User: The target is a response regulatory domain-containing protein from Bacteroidota, possibly just one domain of it, and the binder is a nanobody.

Target sequence: MVLIDDDSLTNIINKRIIQMVNTTIEVVVFTDIEAAEIFLKTADQSGDYLILLDVNFPFSSGWEFLENYQQFHIQSKVIVLSSSIDTYDRDKARKYSMVVDYITKPLSLEMVKEMLYA

Starting nanobody: QVQLQESGGGLVQPGGSLRLSCAASGLTRRPVVSSWYRQAPGKERELVATTKGFRGSIQYADSVKGRFTISRDNAKNTVSLQMNSLKPEDTAVYYCNLGTLRNFRYYEYWGQGTQVTVSS

Co-folded model of the target and the binder:
């Protein structure tokens, strides 16, 4: 699983919640969009990841990750995570074919269980 | 094995209605994405309608907005497409597509397709 969020505290919390559900899952964390793209360009050869993307980056939009998705041959699906409850970001996210869900922060143990174990 | 079976296709006059249904067997996980695609002869397969996430964020192709309605019955593991005000350009094979999450991976399943023909 790949976490992409500029807030390192949020990444630590979310990683722990995910590992409470599955203690053996590999969780790779990025605070920088470019670093995540470089990693996935070489590591994501067959859609083997699930990407949790925060779109609320202060200097570059997390939306740039979704725009660049096909250029880097990324095949793994994306769940958008956002602090916003307004419909604009949700409506924007659903238009991206690689996006399979939109979640409002904070990530809860129940959300992880429901989505990953169903 | 997971198997998807579409039903409800057929021949209908312009302005008529059909309801497509997709039944999933062998599916042990609740789908996170449920979609209908269509492919007309000589054309690429296109997305018609999709519902994403457990809260059901819905998107339609512009050509079917206001005429088609996607719905989902989680208790029966079925997804349906209500097609109203049908036009000849809606003639295509319609495919059910389901996506599930398991062990932090996405798995995709396709039905065999059901023919919809709209003609006088």

Where does the nanobody sit?

Model: With each chain numbered sequentially, CDR2 lies along target residues R94 to V100, and CDR1 reaches the target's C-terminus. CDR3 covers a largely hydrophobic patch that includes target I18, L50 and L116. All structures and effects on binding here come from computation, not measurement.

User: Taking the starting design as the reference, what does V32P do? Binder V32, in CDR1, only grazes target V100 and D101.

Model: It is predicted to be very harmful, and the complex cannot be modelled reliably. Such light contacts explain little, but proline restricts the backbone and may distort the loop.

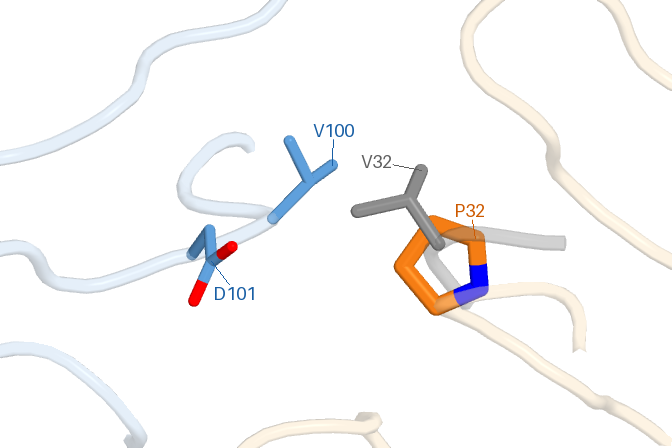
V32P near target V100 and D101, with the old side chain gray, the new one orange and target residues blue. Throughout, dashed lines are the polar contacts of just the one model drawn; the description keeps to bonds found in a majority of the models.

User: What about V32A at the same lightly touching position?

Model: This too is expected to reduce affinity sharply, leaving no dependable binding geometry. Alanine lacks proline's constraints, so valine's branched bulk may itself support the loop.

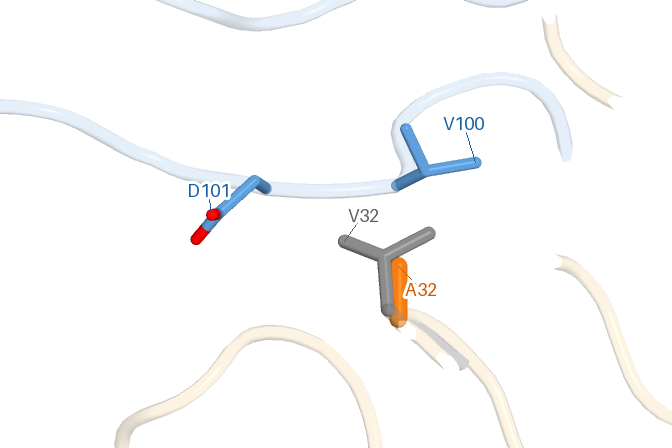
V32A beside target V100 and D101.

User: In CDR3, binder L101 rests against target L50 and M115. How does L101I fare?

Model: The substitution is predicted to be harmless, with no clear gain, so the reference stays. Isoleucine meets the same two residues, probably because it matches leucine in size and hydrophobicity.

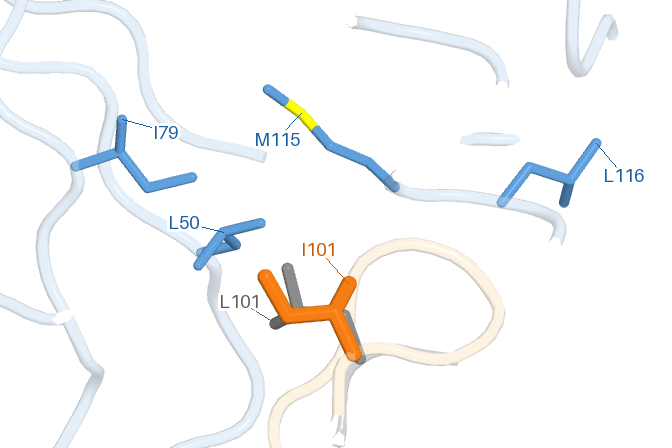
L101I among target L50, I79, M115 and L116.

User: Suppose V33A and K52R come together. Binder V33 touches target V100, while K52, in CDR2, hydrogen-bonds to the backbone of target R94, Y96 and V99 and leans on V99 and V100.

Model: The pair is predicted to be very harmful, with no trustworthy placement of the nanobody. Alanine may give up hydrophobic contact, and arginine's broad tip may not fit where lysine's does, but their effects cannot be separated.

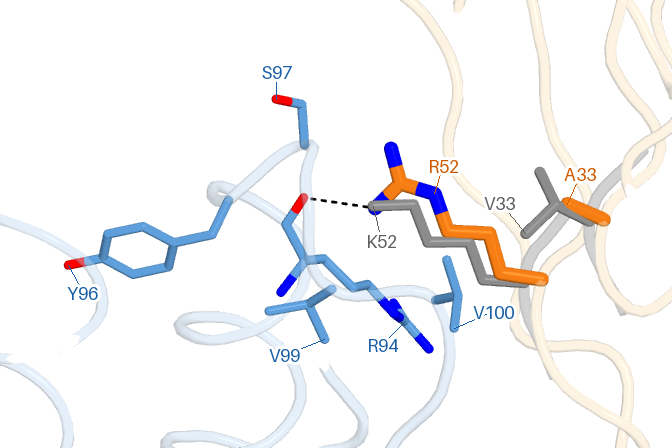
V33A and K52R with target R94, Y96, V99 and V100.

User: Binder F54, also in CDR2, lies against target E114. What happens with F54H?

Model: Affinity is expected to improve, and this variant becomes the reference. H54 hydrogen-bonds to target D101 through both backbone and side chain, and touches M115. A polar ring probably suits this acidic neighborhood better than phenylalanine does.

Other contacts shift too. Binder V32 settles against target D101, and binder N103 gains contact and a backbone hydrogen bond with target Y117. Binder R29 lets go of Y117, and binder L101 loses target M115.

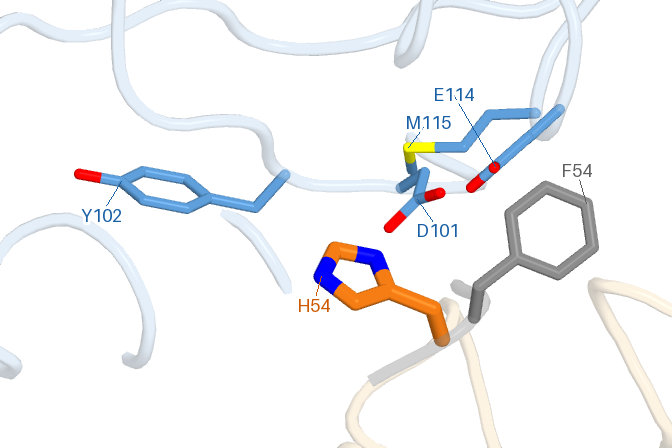
F54H with target D101, Y102, E114 and M115.

User: Binder Y106, in CDR3, lies across target K77 and V100. What is the effect of Y106A?

Model: A large drop in affinity is expected, and the binding mode becomes uncertain. A methyl group presumably cannot replace the ring's cover over valine and the hydrocarbon stretch of lysine.

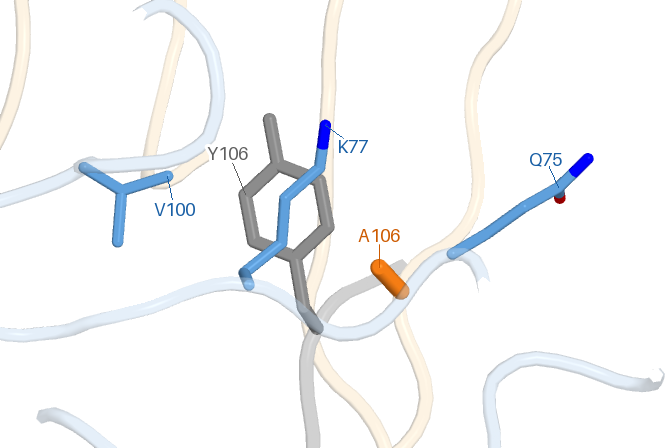
Y106A near target Q75, K77 and V100.

User: And N103S? Binder N103 hydrogen-bonds to target N22, touches Y117, and pairs its backbone with those of L116 and Y117.

Model: It is predicted to be very harmful, and no credible complex emerges. Serine could still make the backbone bonds in principle, so asparagine's longer reach to target N22 may help hold the loop in place.

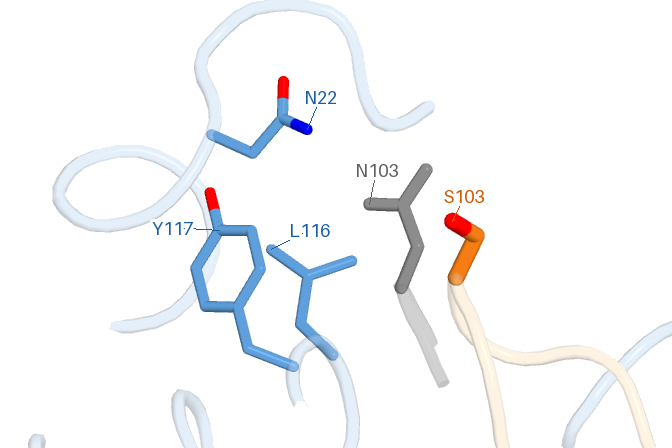
N103S with target N22, L116 and Y117.

User: What if Y106D puts an acid where the binder's ring meets target K77 and V100?

Model: That is expected to reduce affinity greatly, leaving the nanobody's position unresolved. Any attraction to the lysine apparently fails to make up for the lost ring.

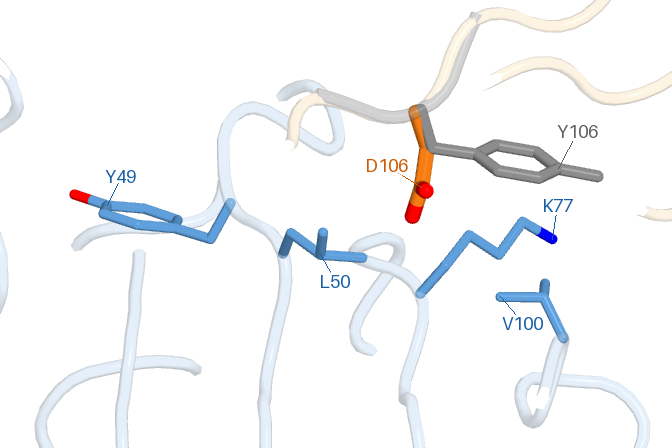
Y106D overlaid on the reference pose, near target L50, K77 and V100.

User: How about R29L with L101S? Binder R29 now hydrogen-bonds to the backbone of target E114 and touches A118, while binder L101 contacts target L50.

Model: Together they are predicted to be very harmful, and the interface cannot be defined with confidence. A small polar serine may suit the hydrophobic patch poorly, but the leucine at 29 could also contribute.

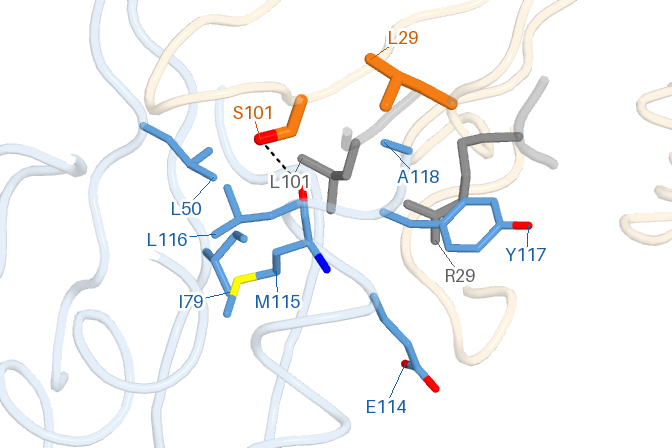
R29L and L101S with target L50, E114 and A118.

User: Consider N103Y with Y106D. These replace the binder's asparagine beside target N22, L116 and Y117, and its ring over K77 and V100.

Model: Affinity is expected to fall steeply, with no reliable arrangement of the two chains. Y106D does this alone, so the variant says little about tyrosine at 103.

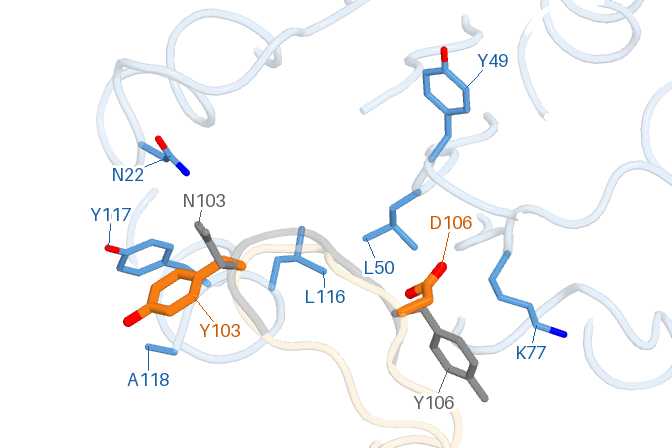
N103Y and Y106D overlaid on the reference pose, near target N22, K77, L116 and Y117.

User: What does L101Y do in place of the binder leucine touching target L50?

Model: It is predicted to be harmful, though less severely. The tyrosine reaches target L50, I79, V100 and M115, but binder N103 loses its backbone bond to target Y117. The larger ring may push CDR3 out of position, so more contact need not mean a better fit.

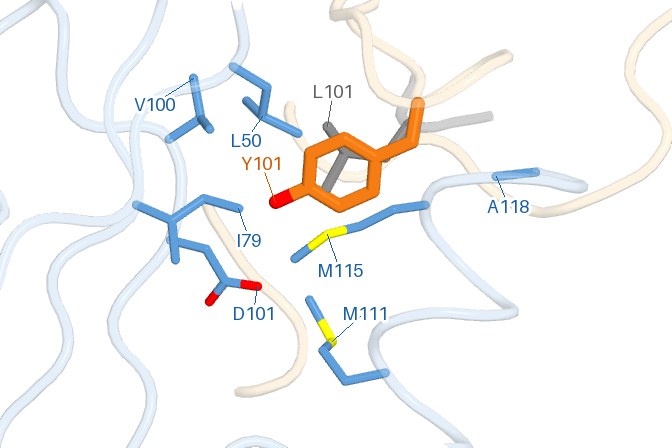
L101Y among target L50, I79, V100 and M115.

User: Y106E offers a longer acid in place of the ring on target K77 and V100. What follows?

Model: A large loss of affinity is again expected, without a convincing model of the complex. Alanine, aspartate and glutamate all fare badly, which suggests that this spot needs tyrosine's broad surface more than a negative charge.

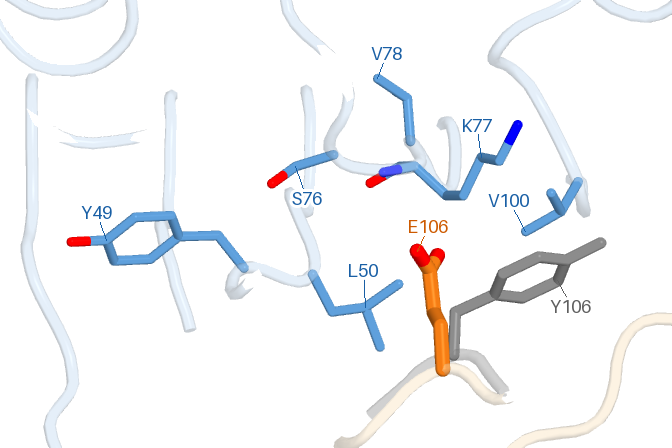
Y106E overlaid on the reference pose, near target L50, K77 and V100.

User: What about K52I, at the binder lysine that bonds to the backbone of target R94, Y96 and V99?

Model: The substitution is predicted to be very harmful, and the docking becomes unreliable. Isoleucine's side chain cannot donate hydrogen bonds, so it likely leaves those backbone carbonyls without a partner.

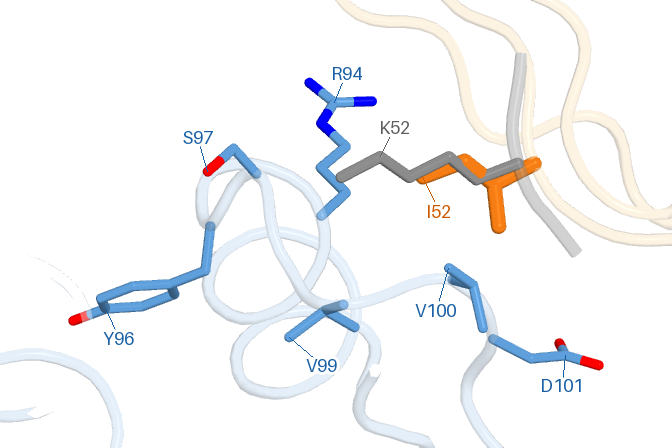
K52I overlaid on the reference pose, near target R94, Y96 and V99.

User: R29G removes the binder side chain that reaches target A118 and the backbone of E114. How does it do?

Model: It is predicted to be helpful, and the reference now carries both F54H and R29G. G29 only brushes target A118, but neighboring binder R30 gains a salt bridge to target D101, plus contact with M115 and a hydrogen bond to its backbone. Glycine may give CDR1 the room or flexibility to bring R30 in. That seems to outweigh losing binder V32's contact with target D101 and binder N103's backbone bond to target L116.

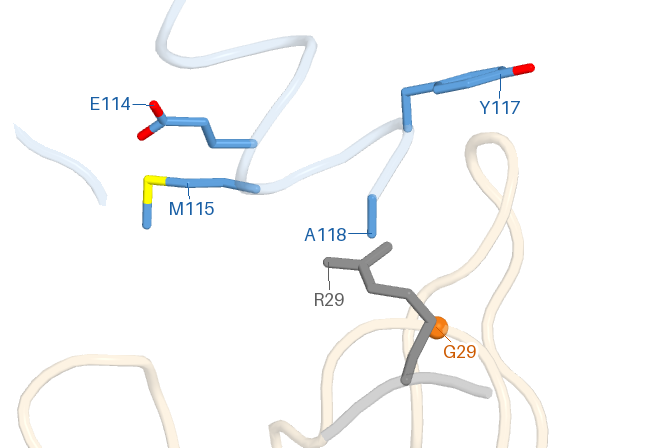
R29G near target E114, M115, Y117 and A118.

User: Binder V32 is back to skimming target V100 and D101. What does V32I do?

Model: It is predicted to be harmless but no real advance, and valine stays. I32 rests on target D101, binder K52 adds contact with target R94, and binder H54 with target D101 and I103. Isoleucine keeps the branching that alanine and proline lack, which may be what the loop needs.

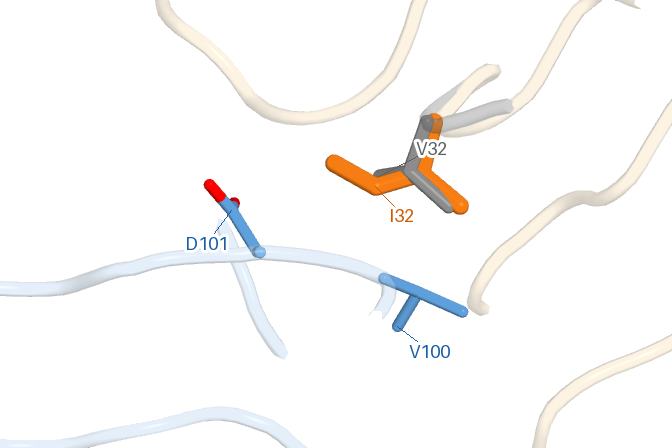
V32I beside target V100 and D101.

User: What about R55D with S57W in CDR2? Binder R55 sits against target R90, like charge against like, and binder S57 touches target R94.

Model: The pair is expected to enhance affinity and becomes the reference. D55 forms a salt bridge with target R94, and W57 lies along target R94 and K95. Binder V32 also gains contact with target V100, and binder K52 with target R94. Relieving repulsion and covering long basic side chains with a ring could both help, but neither substitution is tested alone.

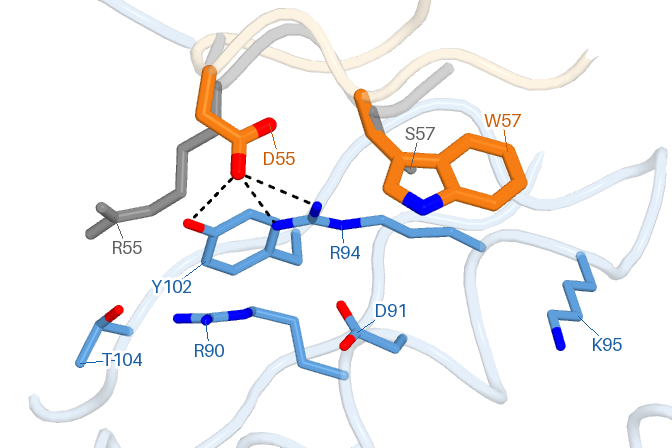
R55D and S57W with target R90, R94 and K95.

User: Which design comes out best overall?

Model: The one carrying R29G, F54H, R55D and S57W. It is predicted to bind far better than the starting design, with a confidently modelled interface.

Final nanobody: QVQLQESGGGLVQPGGSLRLSCAASGLTGRPVVSSWYRQAPGKERELVATTKGHDGWIQYADSVKGRFTISRDNAKNTVSLQMNSLKPEDTAVYYCNLGTLRNFRYYEYWGQGTQVTVSS

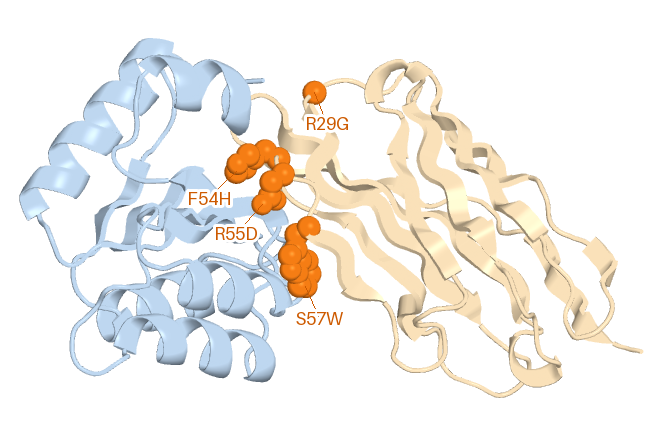
The final complex, with the target pale blue, the binder pale orange and side chains that differ from the start as orange spheres.

User: So what does this target want from a binder?

Model: In CDR2, the predictions favor lysine at 52 for the target's backbone carbonyls and histidine at 54 for target D101. They also favor aspartate at 55 paired with tryptophan at 57, facing the basic patch around target R94. In CDR1, they favor glycine at 29, which seems to let R30 reach target D101, and a branched hydrophobic residue at 32.

In CDR3, they favor leucine or isoleucine at 101, asparagine at 103 and tyrosine at 106. Binder F104 fills the hydrophobic patch, R105 pairs with target D48, and V33 and G53 meet target V100, though none is tested individually.

The predictions argue against alanine or proline at 32, isoleucine at 52, tyrosine at 101, serine at 103, and small or acidic side chains at 106.